Tuning a nanobody against a Streptomyces DUF4288 protein

The target is a DUF4288 domain-containing protein from Streptomyces, possibly a single domain of it.

Target sequence: MSEWYVLVETNNGWSDGNWLLHDKVHVAGGREQAVARAEELTRSNVERRTGDDPHRGHLVFRTSETSWLLEFTKSRWSEPFDHATEDSSYARISVAELISSAEARPVERPAPEKGRLRRAFGG

Starting nanobody, the first reference: QLQLVESGGGLVQAGGSLRLSCTASGSYKRIGWFRQGPGKEREFVAYINASNGYTYYADSVKGRFTISRDNAKNTLYLQMNSLKSEDTAVYYCAAFSYDGDDLTAVWGKGTRVTVSS

Predicted structure:
Amino acid sequence: MSEWYVLVETNNGWSDGNWLLHDKVHVAGGREQAVARAEELTRSNVERRTGDDPHRGHLVFRTSETSWLLEFTKSRWSEPFDHATEDSSYARISVAELISSAEARPVERPAPEKGRLRRAFGG
Amino acid sequence: QLQLVESGGGLVQAGGSLRLSCTASGSYKRIGWFRQGPGKEREFVAYINASNGYTYYADSVKGRFTISRDNAKNTLYLQMNSLKSEDTAVYYCAAFSYDGDDLTAVWGKGTRVTVSS
């Protein structure tokens, strides 16, 4: 049985920012249902992130039949700048089939350490 | 807490070149250079927007100054060419971040550039 997901990754546009897996959305049915869900999530993300604010914008790229890149923009005027500035953040939405899984067994509580003095500071 | 350390200032002849550096101890959304000349208000020079990689320049420095960043060293550079006496100023590195619409700014202590004729 194939398991289909929509993956949502985000990048908030900081100088050390990374792509983070924000959501794994399970979709009942097959690949076509997952594509329909991905298109819905794309539209709702655009609506949520831009709303009716004229100083927020977006770009939606279809990067394949099953993947999208979203860029969200915000224009601002803040001291000490003497002009409008613009910042970006990003999302990637893709359809994926789960092809392998194994759950990690939770670690059990470690036994108390006996007789050892722990050095808790550096130097 | 983000700290910025500028270096590279000095005395240079008009028409000459100088490169400023700014090392950051943390992350930001935007980083750039401002300057304050004698008896003047602090003014924008250039910045890099970390979120999209775009650079912006004040009209007075376009074509002469180039801003760039070395991500591995978390260091910002300002290459200043064709320097004029009007470029004499204390140059400040500044980093900016936003929480919603609120701007937070961190400033370096500045590095002095003097352009002699």

The target's site combines strand residues, including K74, R76 and T85 to S88, with loops carrying G13 to D16 and P80, F81 and H83. Numbering is sequential along each chain, with no antibody scheme. All structures, and all gains, losses and ties in binding, are computed rather than measured.

Is the S51->G design predicted to bind more tightly than the reference? Yes, and it becomes the new reference. Binder S51 packs against target G13 and S88 and hydrogen-bonds to the S88 backbone. Glycine gives up these contacts but keeps the backbone hydrogen bonds to target G13 and Y90, while binder N52 gains one to S88. Removing the side chain may let this loop settle better.

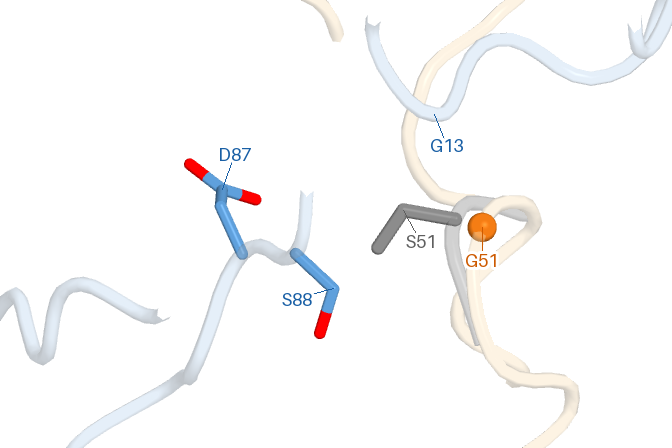
S51->G beside target G13, D87 and S88, with the old side chain gray, the new residue orange and the target blue. Here and below, any dashes link polar atoms that lie close in one sampled model; some don't hold up in repeat predictions, and the text doesn't count them.

Is S27->Y worth pursuing for binding? No, predicted binding is about the same, so serine stays. Either residue rests against target D16, and although several contacts shift elsewhere, the ring brings no evident advantage.

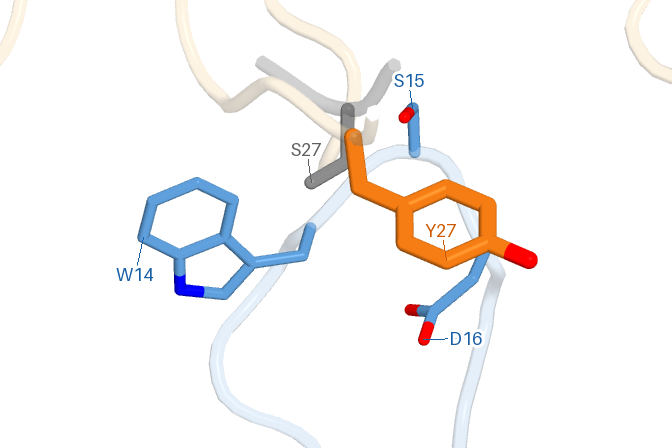
S27->Y beside target W14, S15 and D16.

Does Y56->N strengthen predicted binding? No, it stays about the same, and tyrosine is retained. Both side chains only graze target H83, so there seems little to gain or lose.

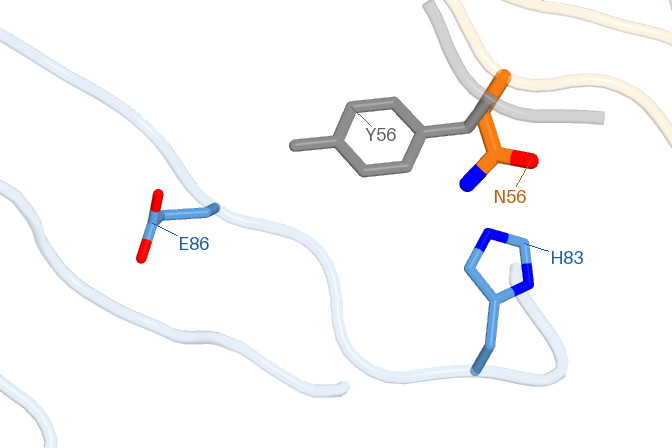
Y56->N with target H83 and E86.

Does R30->L impair predicted binding? No, it improves it, and the replacement is carried forward. Binder R30 hydrogen-bonds to target T85 and forms a salt bridge with D87, whereas leucine simply packs against D87. Binder K29 takes over the salt bridge, Y47 gains a hydrogen bond to the target's E86 backbone, and N49 replaces N52 as the partner of target S88. The smaller side chain may give its neighbours better access to this strand.

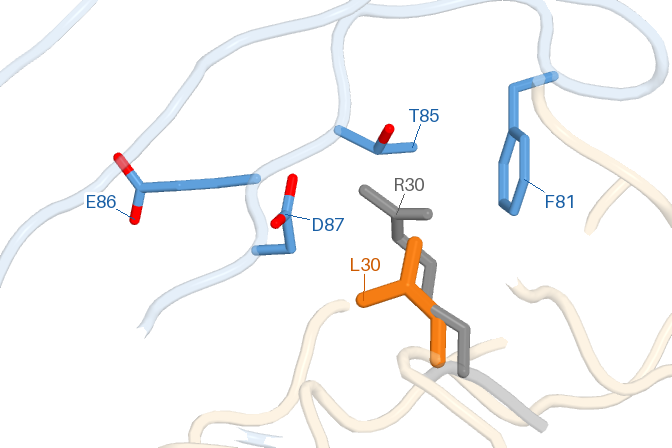
R30->L with target F81, T85, E86 and D87.

How is the S97->N design expected to bind compared with the reference? About equally well, so serine stays. Both small polar side chains lie against target W14, and the amide adds no hydrogen bond to the target.

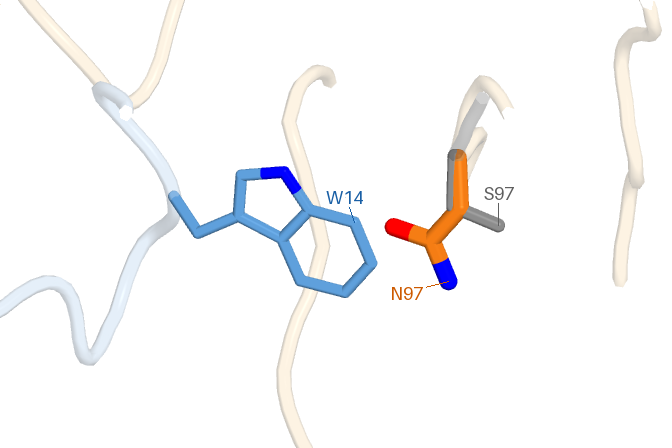
S97->N beside target W14.

Is predicted binding better after Y28->I, or not? It is far worse, and tyrosine stays. Binder Y28 packs against target S15 and hydrogen-bonds to it through its own backbone. The isoleucine design cannot be placed reliably on the target, so contacts cannot explain the loss. Branching close to the backbone might disturb that pairing.

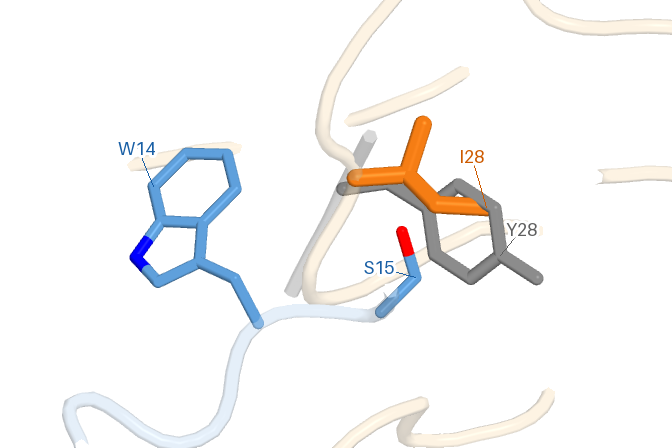
Y28->I with target W14 and S15.

Is the T104->Y design predicted to bind more tightly than the reference? No, it is essentially unchanged and is set aside. Neither threonine nor the larger tyrosine makes lasting contact with the target.

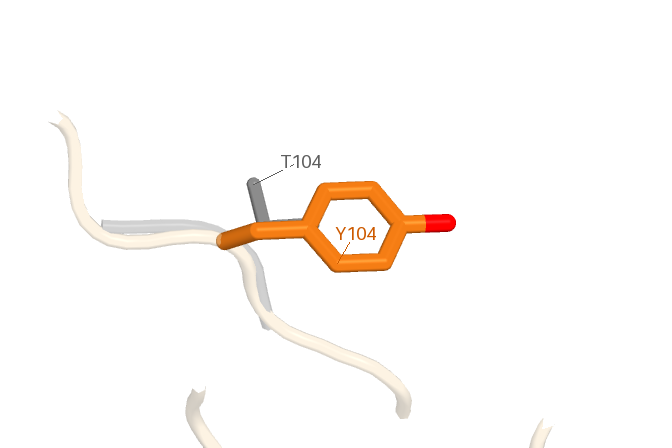
T104->Y, with no target residue near enough to draw.

Is G51->S worth pursuing for binding? No, it is predicted to bind worse, so glycine stays. Serine regains its contacts with target G13 and S88, but the backbone bond to Y90 goes. Binder L30, Y47 and N49 also lose contacts with target D87, E86 and S88, respectively. A local gain apparently costs the fit along the strand.

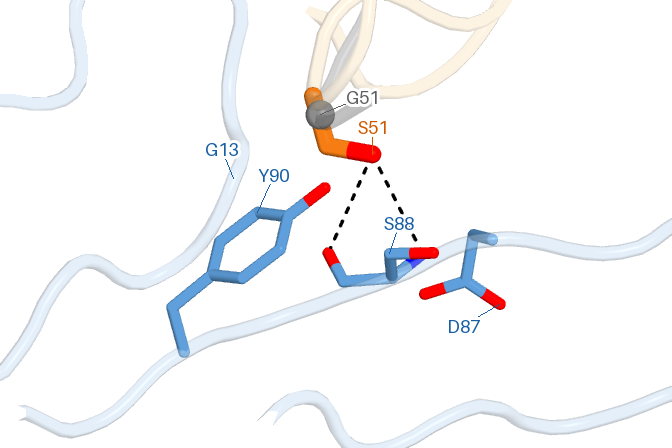
G51->S among target G13, D87, S88 and Y90.

Does G51->T strengthen predicted binding? No, it becomes far weaker, and the reference stands. Threonine packs against target G13 and Y90 and still hydrogen-bonds to G13, but glycine's backbone bonds to both disappear. The same strand contacts are lost as with serine, suggesting that a bulkier, branched side chain crowds this spot further.

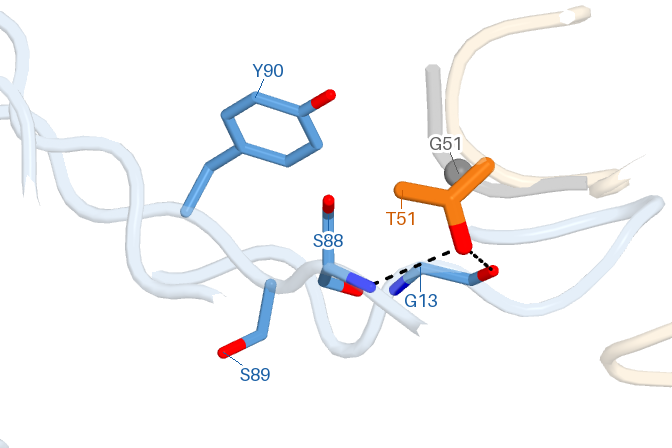
G51->T among target G13, S88, S89 and Y90.

Does K29->H impair predicted binding? Yes, and it is not kept. Binder K29 hydrogen-bonds to the backbones of target N12 and S88 and pairs its charge with D87. Histidine, shorter and mostly neutral, keeps the N12 bond and adds one to target W14, but lets go of D87 and S88. Binder L30 moves from target D87 to T85, and Y47 loses its bond to target E86.

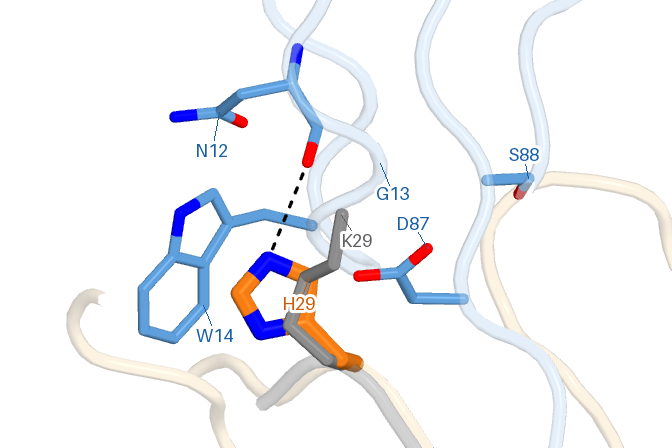
K29->H with target N12, G13, W14, D87 and S88.

How is the K29->Y design expected to bind compared with the reference? More weakly, so it is dropped. Tyrosine packs against target W14 and D87 without lysine's hydrogen bonds or salt bridge. Binder L30 and Y47 again lose their contacts with target D87 and E86, and binder S27 leaves target D16. A rigid ring may displace the neighbouring residues.

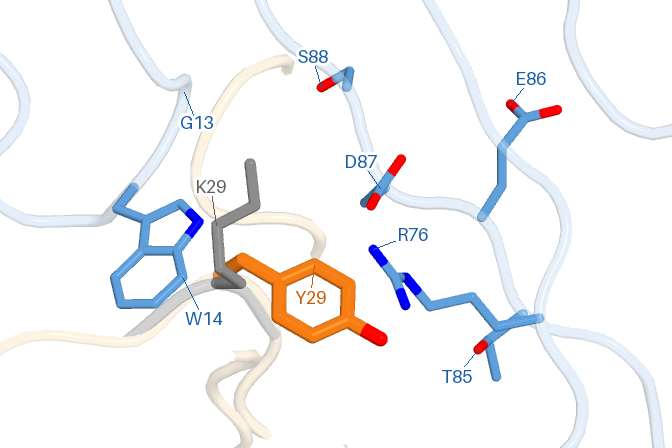
K29->Y with target G13, W14, R76 and T85 to S88.

Is predicted binding better after K29->I, or not? Better, yes, and this design becomes the reference. Like tyrosine, isoleucine packs against target W14 and D87 and gives up lysine's polar bonds. However, it preserves the strand contacts of binder L30 and Y47, while binder L30, N52 and Y98 gain contacts with target T85, S88 and W14, respectively. Compact shape seems to matter more here than charge.

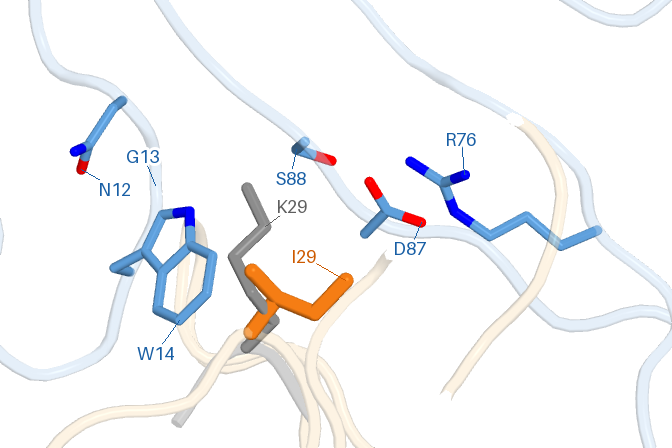
K29->I with target N12, G13, W14, R76, D87 and S88.

Is the D101->G design predicted to bind more tightly than the reference? No, more weakly, so aspartate stays. Binder D101 forms a salt bridge with target K74 while lying near the like-charged D53. Glycine removes both interactions and takes over binder G100's backbone bond to target R76, and binder L103 leaves target F81. The salt bridge may be worth more than the repulsion costs.

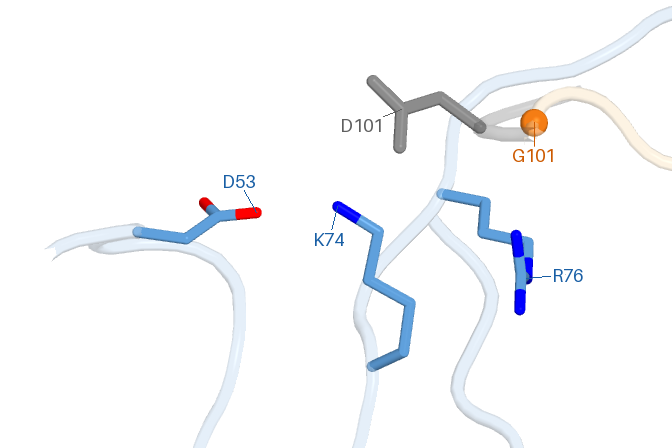
D101->G with target D53, K74 and R76.

Is Y54->K worth pursuing for binding? No, the prediction is about the same, and tyrosine stays. Neither residue engages the target consistently, so the added charge has no steady partner there.

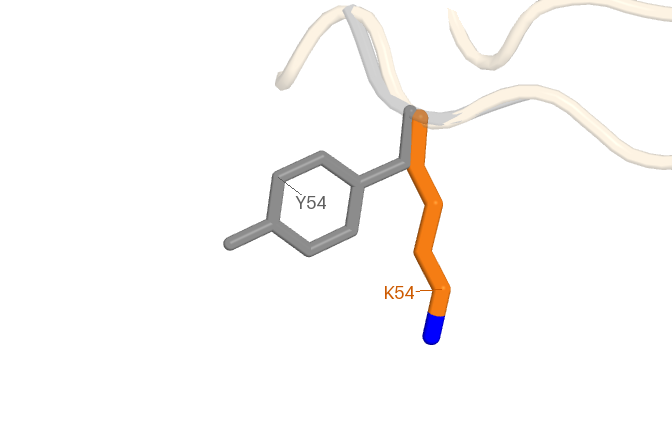
Y54->K, with no target residue within drawing range.

Does N52->S strengthen predicted binding? No, it stays about the same, as does the reference. Binder N52 hydrogen-bonds to target S88, whereas the shorter serine only brushes E71, S88 and Y90. That bond appears dispensable.

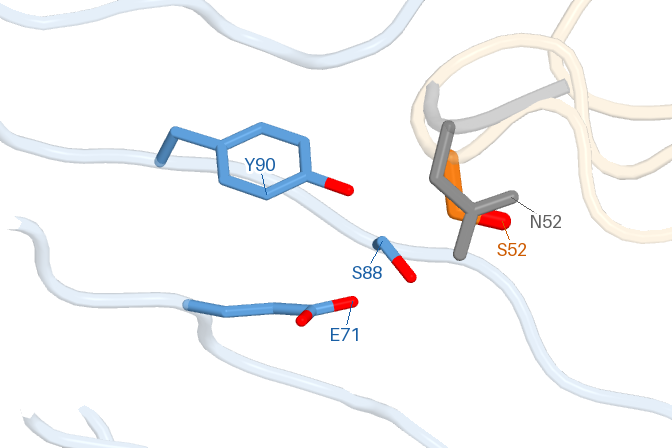
N52->S near target E71, S88 and Y90.

Does G51->S impair predicted binding now that the binder carries I29? Yes, and glycine is kept. Serine contacts target G13 and S88 and this time makes a backbone bond to Y90. Yet binder L30 and N49 lose their packing against target D87, and Y47 loses its bond to target E86, again suggesting a poorer fit along the strand.

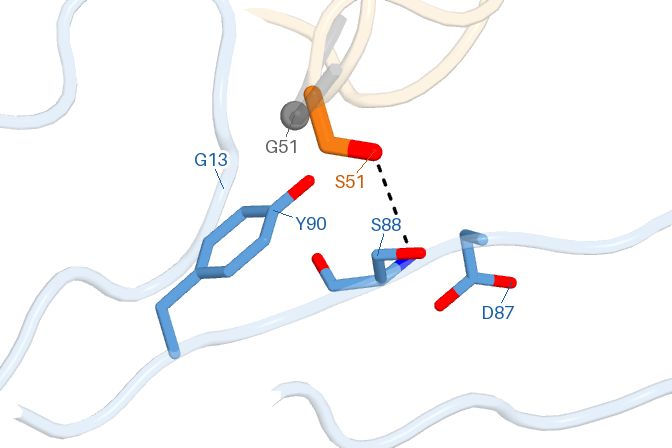
G51->S beside target G13, D87, S88 and Y90.

The best design combines K29->I, R30->L and S51->G, and is predicted to bind far better than the start, with a confidently modelled interface.

Final sequence: QLQLVESGGGLVQAGGSLRLSCTASGSYILIGWFRQGPGKEREFVAYINAGNGYTYYADSVKGRFTISRDNAKNTLYLQMNSLKSEDTAVYYCAAFSYDGDDLTAVWGKGTRVTVSS

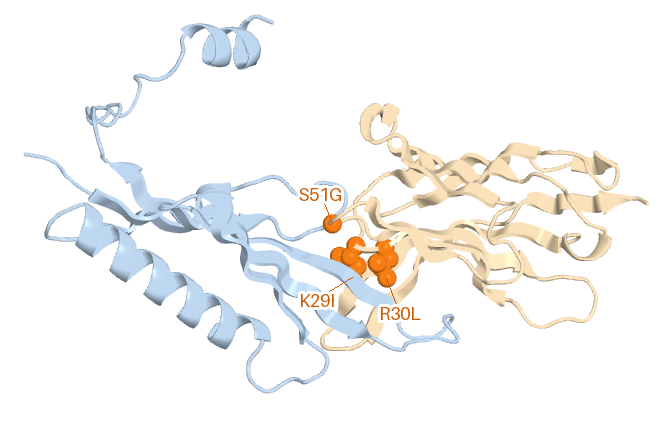
The final complex, with the target pale blue, the binder pale orange and the side chains that differ from the start as orange spheres.

For this target, the predictions favor aliphatic side chains at binder positions 29 and 30: isoleucine against target W14 and D87, and leucine against T85 and D87. They favor glycine at 51 for backbone pairing with target G13, tyrosine at 28 beside target S15, and aspartate at 101 opposite target K74. Binder Y47 and N49 hydrogen-bond along the target strand, while the aromatic F34, F44, F96 and W107 cover the target's P80, F81 and H83 patch, though none of these is tested by replacement.

The predictions disfavor serine or threonine at binder position 51, histidine or tyrosine at 29, isoleucine at 28 and glycine at 101. The replacements tried at 27, 52, 54, 56, 97 and 104 make little difference. Overall, the favored side chains are those that let their neighbours stay seated on the target strand, even at the price of a hydrogen bond or salt bridge of their own.